Designing an antibody against a dehydrogenase NAD-binding domain

A protein surface rich in arginine and glutamate poses an awkward problem. Water already satisfies its charges, so a binder must replace the interactions it displaces while also fitting the nonpolar side chains between them. Here that surface is a stretch of helices and loops on a bacterial aspartate/homoserine dehydrogenase NAD-binding domain-containing protein, and the binder is an antibody Fv.

Target sequence: MTEHNIAIVGLGRVGTVFLQRMLARREEGVNIVRVAQLSKTDGLKMAEEAGLPTGTIDDIVAEGSGVDVIFDLTGSPDVRQQLREKLAAAGNRHTVIAPESIARLMWTLMETGEDLPEVHAAGGY

Starting antibody: VH: QVQLVESGGGVVKPGGSLRVSCVVSGFTFSKRDMHWVRQAPGKGLEWVSSIDNKGKFTNYAESVKGRFTISRDNAKNSLYLQMNSLRAEDTAVYYCARRDRRSSPSLAFDPWGQGTLVTVSS VL: QAVVTQPPSVSGAPGQRVIISCTGSGSNILEENPVHWYQQLPGTAPKLLIYGNNKRPSGVPDRFSGSKSGTSASLAITGLQAEDEADYYCQSVDLILRAVFGGGTKLTVL

Backbone model:
């Protein structure tokens, strides 16, 4: 089985809803490796209730190439820069930092998902 | 041709235990999350429990947490609900339901089984 | 605790339009999460009628429609028919993916 190993940084309003949607996709191969948040939020409570590992940006970087994508949902240029620097210092060329715009694009696609295409009838996309 | 067939309901005394089962066909059971939803006579629908496709993650309504255990056997296409320390308020028709995937978060239910009646009575 | 409320009953004459409301209280549950609707005919299991606020599964007539705005959602039934007499439930989800059902609305066709 191929899993998509993700980490989420920032559990404000956007990050919390994104985490909920990713929890709903675990049956489809989404594996949430770790979540980082500095303050107590509903999203942090949610992550803890779901039994997800929580921690810092350093904890996420320490997972190495075990993380495919880090979703940076903080809106902070400083956080984005720290992630880039820490990944570079670790020699990690595997892990991709995804900005909020990518998370929102994925959201749009997930919210408009369809049944299996009509494979037994001519289908579109 | 998708079918969900519940069984194992019956009459049980308060404090007793009962296991209800749901046998499925017409889809790849091992790829789908499953749920139990109940309906007390003359009352509305109440979500009870969920289990992911691999049986790794479970969740429960507060009213049943600690007393009920959801489980699955993917080789037998079967979903189970072990109900312990039963109370009068657990009297209900118990439906198994498949989590729908067509929207996110997709916690719509399609299809539902016919239900099995559990009566907790002294 | 997320709570979803519905009127206990609505009625209409054949051919009329009825609307069944669904309101979330004390939270953003309906603002951030989709609402689904079920029809339960007497003595039967619930059937998915509307999913994702406004989408119809195959086989559901287009006289059934759903909408959502803010903390409120609606099921509209036009061209009311005798066989529409049933209980209708709305449903959403809380932050930890537990389903939350409304109390149900009994539709009577006069």
């Amino acid at each position: 089985m191929t899993e998509h190993n993700i980490a989420i940084v920032g559990l404000g309003r956007v990050g919390t809803v994104f985490l909920q949607r990713m929890l709903a996709r675990r049956e489809e191969g989404v594996n949430i490796v770790r979540v980082a948040q500095l303050s107590k939020t509903d999203g942090l409570k949610m992550a803890e209730e779901a039994g997800l590992p929580t921690g810092t940006i350093d904890d996420i970087v320490a997972e190495g190439s075990g993380v495919d994508v880090i979703f940076d949902l903080t809106g902070s240029p400083d956080v984005r820069q720290q992630l880039r620097e820490k990944l570079a210092a670790a020699g990690n060329r595997h892990t991709v930092i995804a900005p909020e715009s990518i998370a929102r694009l994925m959201w749009t696609l997930m919210e408009t998902g369809e049944d299996l295409p009509e494979v037994h009838a001519a289908g579109g996309y | 041709q998708v079918q969900l067939v519940e069984s194992g309901g019956g009459v049980v005394k308060p404090g007793g235990s009962l296991r209800v089962s749901c046998v499925v066909s017409g889809f790849t059971f091992s790829k789908r999350d499953m749920h139990w939803v109940r309906q007390a006579p003359g009352k509305g629908l109440e979500w009870v429990s969920s289990i992911d496709n691999k049986g790794k993650f479970t969740n429960y309504a507060e009213s049943v947490k600690g007393r009920f255990t959801i489980s699955r056997d993917n080789a037998k296409n079967s979903l189970y609900l072990q109900m312990n320390s039963l109370r009068a308020e657990d009297t209900a028709v118990y439906y198994c339901a498949r989590r729908d995937r067509r929207s996110s978060p997709s916690l719509a239910f399609d299809p539902w089984g016919q239900g099995t009646l559990v009566t907790v009575s002294s | 605790q997320a709570v979803v409320t519905q009127p206990p009953s609505v009625s209409g004459a054949p051919g009329q339009r009825v609307i069944i409301s669904c309101t979330g209280s004390g939270s953003n549950i309906l603002e951030e999460n989709p609402v689904h609707w079920y029809q339960q005919l007497p003595g039967t299991a619930p059937k998915l009628l509307i999913y994702g606020n406004n989408k119809r599964p195959s086989g559901v007539p287009d006289r059934f429609s759903g909408s959502k705005s803010g903390t409120s959602a609606s099921l509209a039934i036009t061209g009311l028919q005798a066989e529409d007499e049933a209980d209708y439930y709305c449903q959403s989800v809380d932050l930890i993916l537990r389903a939350v059902f409304g109390g149900g609305t009994k539709l009577t066709v006069l």

Every structure and binding effect described here is computed, not measured. Numbering runs sequentially along each chain, not by an antibody scheme. Each mutant is compared with the parent sequence, meaning the best design so far.

If we introduce light-chain Ile96Leu, does binding go down?

Prediction: Yes, it drops. In CDR-L3, Ile96 rests against target Met46 and Glu49, and with leucine the complex cannot be modelled reliably. The two side chains have the same size, so the position of the branch may matter. Isoleucine stays.

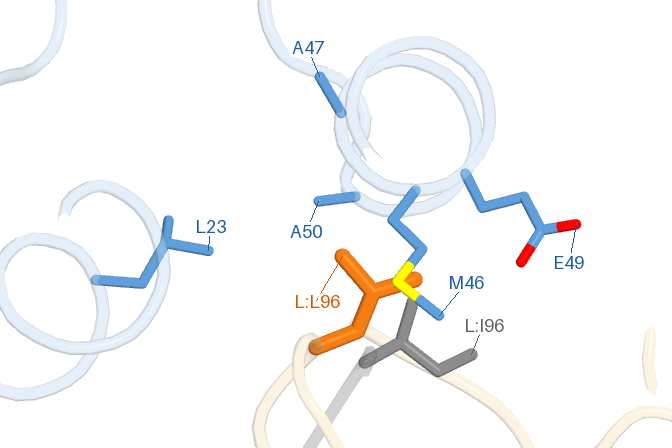
Light-chain Ile96Leu near target Met46, Glu49 and Ala50, with the old side chain gray, the new one orange and target residues blue. Throughout, dashed lines are the polar contacts of just the one model drawn; only those that persist from model to model count as bonds in the text.

How does binding shift, if at all, with light-chain Leu97Val?

Prediction: It shifts downward. This CDR-L3 leucine lies against target Gln20, Leu23 and Ala24. The mutant has no dependable pose, but valine is plausibly too short to cover the same patch. Leucine stays.

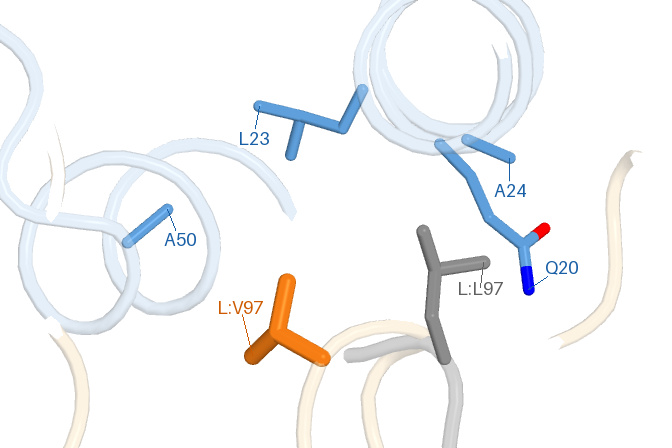
Light-chain Leu97Val near target Gln20, Leu23 and Ala24.

Is heavy-chain Phe57Trp with light-chain Glu32Asp a gain or a loss for binding?

Prediction: Seemingly a gain. In CDR-H2, tryptophan leans on target Arg26, as phenylalanine does. In CDR-L1, the shorter aspartate preserves the salt bridge to target Arg13 and the backbone hydrogen bond to target Arg21, and adds contact with target Val17. Light-chain Asn28 also settles against target Arg13. A broader ring or a closer-fitting loop could be responsible, and neither swap is tested alone. Both enter the parent sequence.

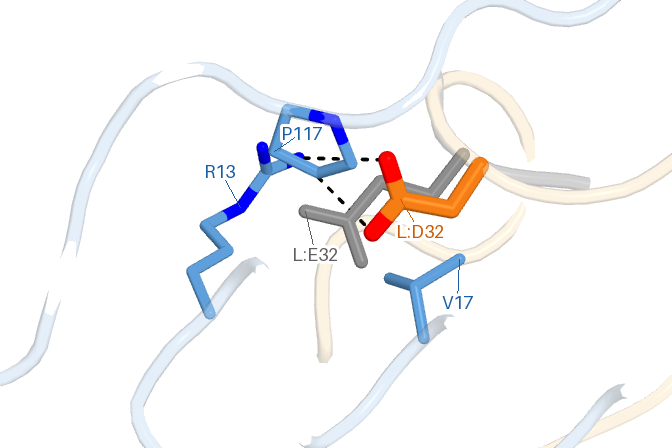
Light-chain Glu32Asp near target Arg13, Val17 and Pro117.

Does heavy-chain Asp33Asn with light-chain Pro34Gln bring a gain of affinity?

Prediction: No, it reduces affinity. Asp33 in CDR-H1 sits near the like charge of target Glu27, while Pro34 in CDR-L1 only grazes target Arg21 and Glu114. Removing the repulsion might help and losing proline might loosen the loop, but with no trustworthy pose the cause remains open. Neither swap is kept.

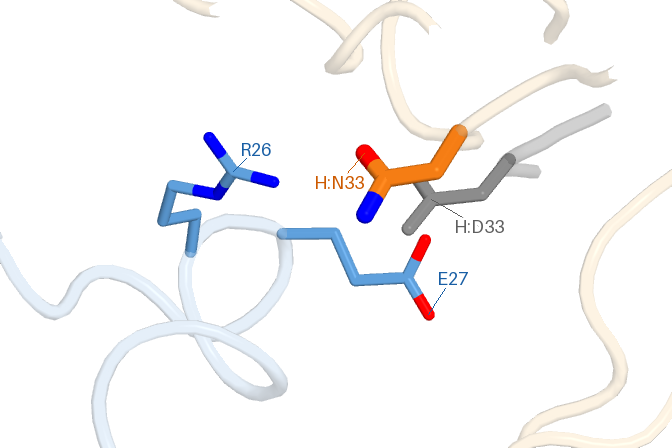
Heavy-chain Asp33Asn near target Arg26 and Glu27.

Should light-chain Asp94Ser with light-chain Leu95Arg be avoided?

Prediction: Yes, binding drops sharply. In CDR-L3, Asp94 hydrogen-bonds through its backbone to target Gln20, and Leu95 nestles against target Thr16, Asp42 and Met46. The mutant cannot be placed with confidence. Arginine may suit this partly nonpolar patch poorly despite the nearby acid, or serine may alter the loop's shape. The parent sequence stands.

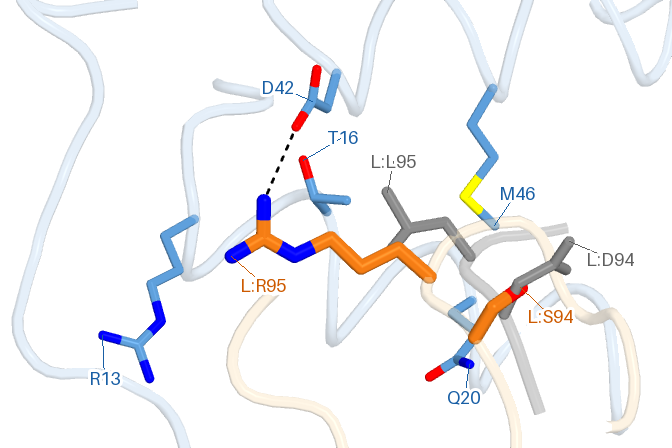
Light-chain Leu95Arg and Asp94Ser near target Thr16, Gln20, Asp42 and Met46.

How would light-chain Leu97Glu change engagement with the target?

Prediction: It greatly weakens engagement. No reliable pose replaces the one in which leucine covers target Gln20, Leu23 and Ala24. A carboxylate there would probably shed water without finding an opposite charge in return. Leucine again stays.

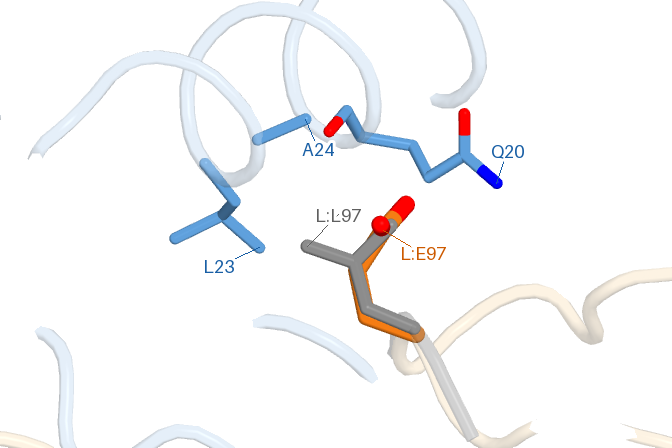
Light-chain Leu97Glu, laid onto the earlier design's pose, near target Gln20, Leu23 and Ala24.

If we introduce light-chain Asp32Leu and Leu95Ser, does binding go down?

Prediction: Yes, it drops steeply. One swap removes the charge that pairs with target Arg13, and the other removes nonpolar bulk from beside target Thr16, Asp42 and Met46. The mutant's placement is uncertain, and this pair alone cannot show which loss matters more. Both are discarded.

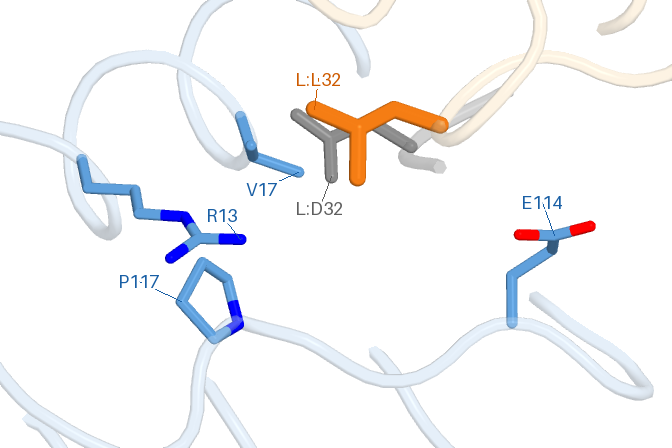
Light-chain Asp32Leu near target Arg13, Val17 and Pro117.

How does binding shift, if at all, with heavy-chain Trp57Glu?

Prediction: It shifts downward. Glutamate still touches target Arg26 and even forms a salt bridge with it. An aromatic face against arginine may be worth more than a charge pair that competes with water. Tryptophan stays.

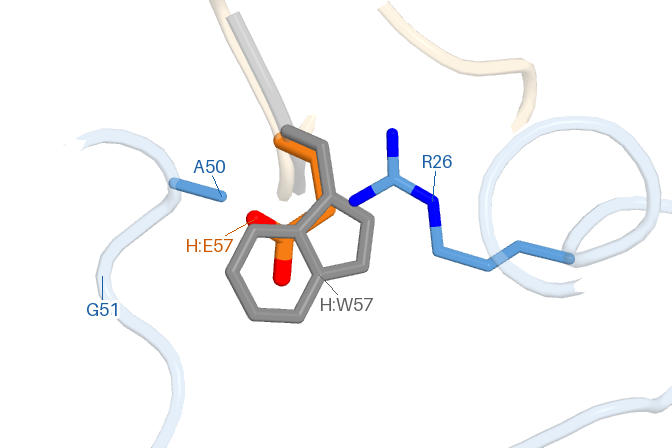
Heavy-chain Trp57Glu near target Arg26, Ala50 and Gly51.

Is heavy-chain Trp57Val a gain or a loss?

Prediction: Seemingly a loss. The ring that meets target Arg26 is gone, and no convincing pose emerges. Taken with the glutamate mutant, this suggests that the position favors a broad aromatic surface, which a small nonpolar group cannot supply. The parent sequence is unchanged.

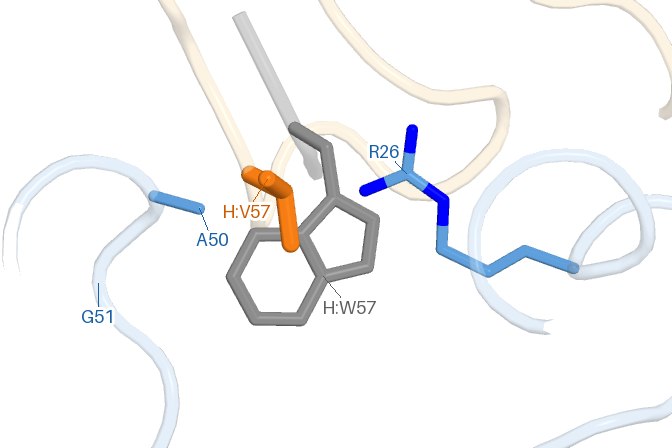
Heavy-chain Trp57Val near target Arg26, Ala50 and Gly51.

Does heavy-chain Asp33Trp with heavy-chain Asp52Gly bring a gain of affinity?

Prediction: Yes, affinity improves. Heavy-chain position 33 no longer sets an acid beside target Glu27. Its tryptophan instead lies on target Ala24 and hydrogen-bonds to the backbone of target Arg26. In CDR-H2, Asp52 has no lasting contact, and glycine only brushes target Glu27. Heavy-chain Asn53 and Lys54 gain backbone hydrogen bonds with that glutamate, although heavy-chain Arg99 loses its salt bridge to it. Glycine may make room for the ring and let the loop approach, but the credit belongs to the pair. Both are carried forward.

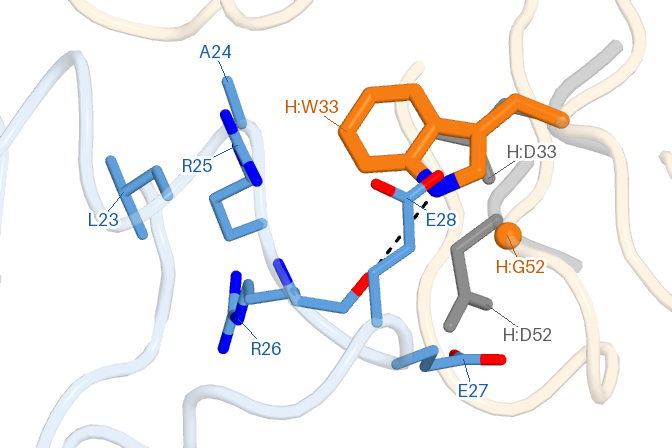
Heavy-chain Asp33Trp and Asp52Gly near target Ala24, Arg26, Glu27 and Glu28.

Should light-chain Asn28Trp be avoided?

Prediction: Not necessarily; it is about neutral. In CDR-L1, asparagine touches target Arg13, whereas tryptophan finds no steady partner. Light-chain Asn33 loses its hydrogen bond to target Arg21, and light-chain Asn53 and Lys68 lose their links to target Glu114. The contacts do not explain why this costs so little. Asparagine stays.

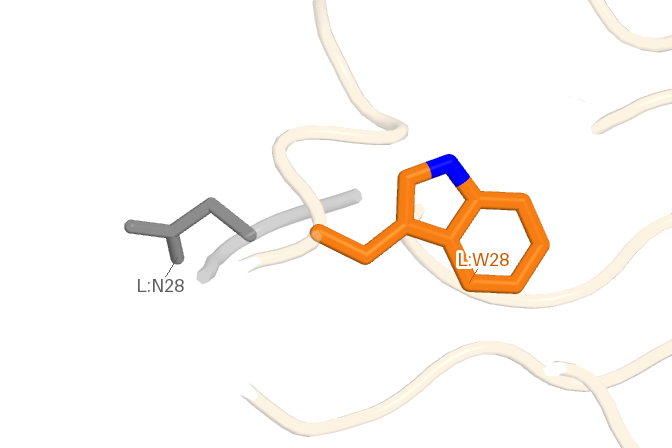
Light-chain Asn28Trp, with the old binder laid onto the new pose and no target residue close enough to draw.

How would light-chain Glu31Lys and Leu95Lys change engagement?

Prediction: They weaken it severely. Glu31 in CDR-L1 only skims target Arg13 and Glu114, while Leu95 sits against target Thr16 and Met46. No dependable complex is found. Losing the leucine is a plausible cause, though reversing a charge near target Arg13 could contribute. Neither swap is kept.

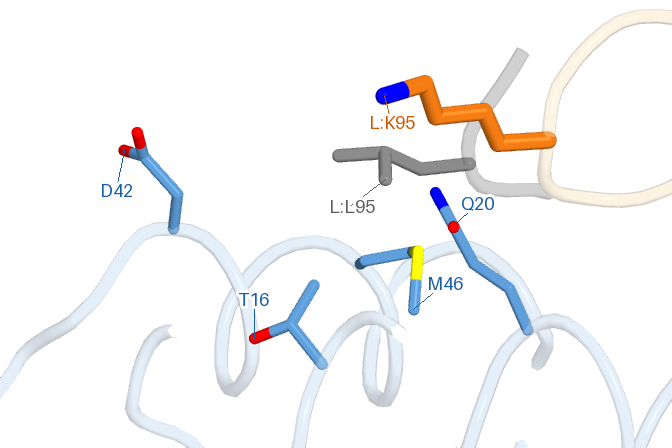
Light-chain Leu95Lys near target Thr16, Asp42 and Met46.

If we introduce heavy-chain Pro105Trp, does binding go down?

Prediction: No, it goes up. In CDR-H3, proline contacts target Arg21 and Thr112. Tryptophan keeps these and reaches target Met22, Arg25 and Met110, probably filling space lined by methionines and arginines, both good partners for an aromatic ring. Elsewhere, heavy-chain Trp33 gains contact with target Glu28, while heavy-chain Glu62 comes near the like charge of target Glu49. The swap joins the parent sequence.

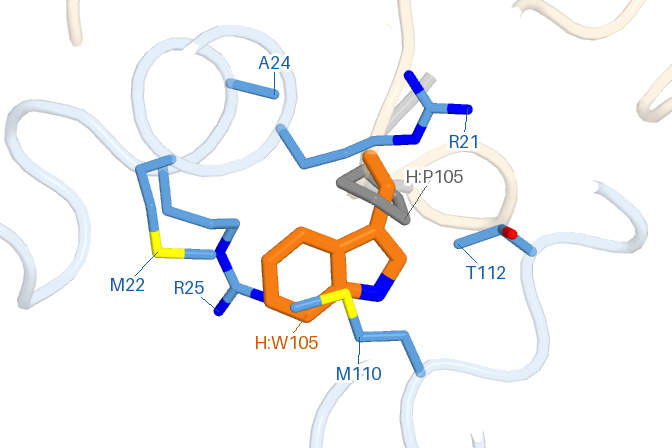
Heavy-chain Pro105Trp near target Arg21, Met22, Arg25, Met110 and Thr112.

How does binding shift, if at all, with light-chain Glu31Ile and Asp32Trp?

Prediction: It hardly shifts. Light-chain position 31 remains peripheral, just reaching target Glu114. Tryptophan gives up the salt bridge to target Arg13 but spreads onto target Asp115 and Pro117, keeping the contact with target Val17 and the backbone bond to target Arg21. Light-chain Asn33 loses its own bond to that arginine. New packing may offset the lost polar contacts. The parent sequence stands.

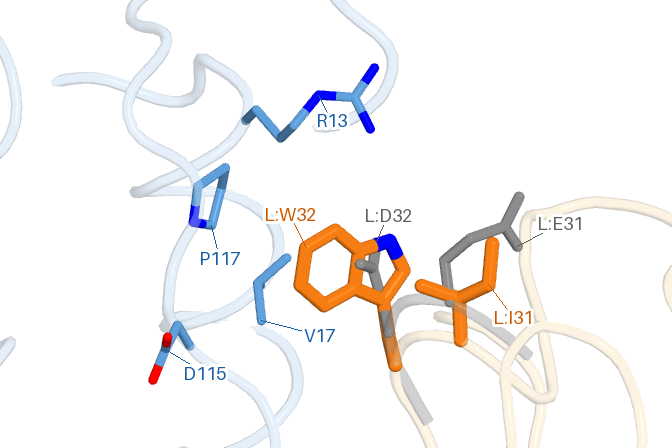
Light-chain Asp32Trp and Glu31Ile near target Arg13, Val17, Asp115 and Pro117.

The best design overall carries heavy-chain Asp33Trp, Asp52Gly, Phe57Trp and Pro105Trp, plus light-chain Glu32Asp. It is predicted to bind far better than the start, with moderate confidence in the modelled interface.

Final antibody: VH: QVQLVESGGGVVKPGGSLRVSCVVSGFTFSKRWMHWVRQAPGKGLEWVSSIGNKGKWTNYAESVKGRFTISRDNAKNSLYLQMNSLRAEDTAVYYCARRDRRSSWSLAFDPWGQGTLVTVSS VL: QAVVTQPPSVSGAPGQRVIISCTGSGSNILEDNPVHWYQQLPGTAPKLLIYGNNKRPSGVPDRFSGSKSGTSASLAITGLQAEDEADYYCQSVDLILRAVFGGGTKLTVL

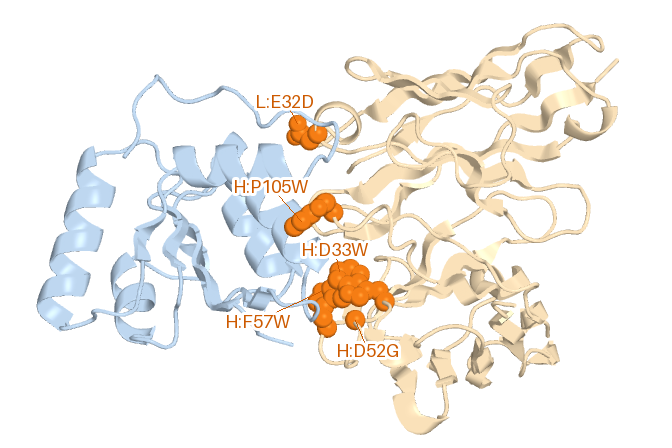
The whole final complex, with the target pale blue, the binder pale orange and side chains that differ from the start as orange spheres.

Against this target, the predictions favor large aromatic side chains on the heavy chain: Trp105 among target Arg21, Met22, Arg25 and Met110, Trp57 on target Arg26, and Trp33, accompanied by Gly52, over target Ala24. In the model, the CDR-H2 backbone holds target Glu27 through hydrogen bonds.

On the light chain, they favor keeping nonpolar Leu95, Ile96 and Leu97 against target Thr16, Leu23, Ala24 and Met46, although Leu95 is only ever changed alongside another residue. Light-chain position 32 suits an aspartate facing target Arg13, but tryptophan does about as well when paired with light-chain Ile31.

The predictions argue against shortening, rebranching or charging those nonpolar CDR-L3 side chains, and against trading the ring at heavy-chain position 57 for a small nonpolar group or a salt bridge. Added bulk that finds no partner, as at light-chain position 28, brings no expected gain.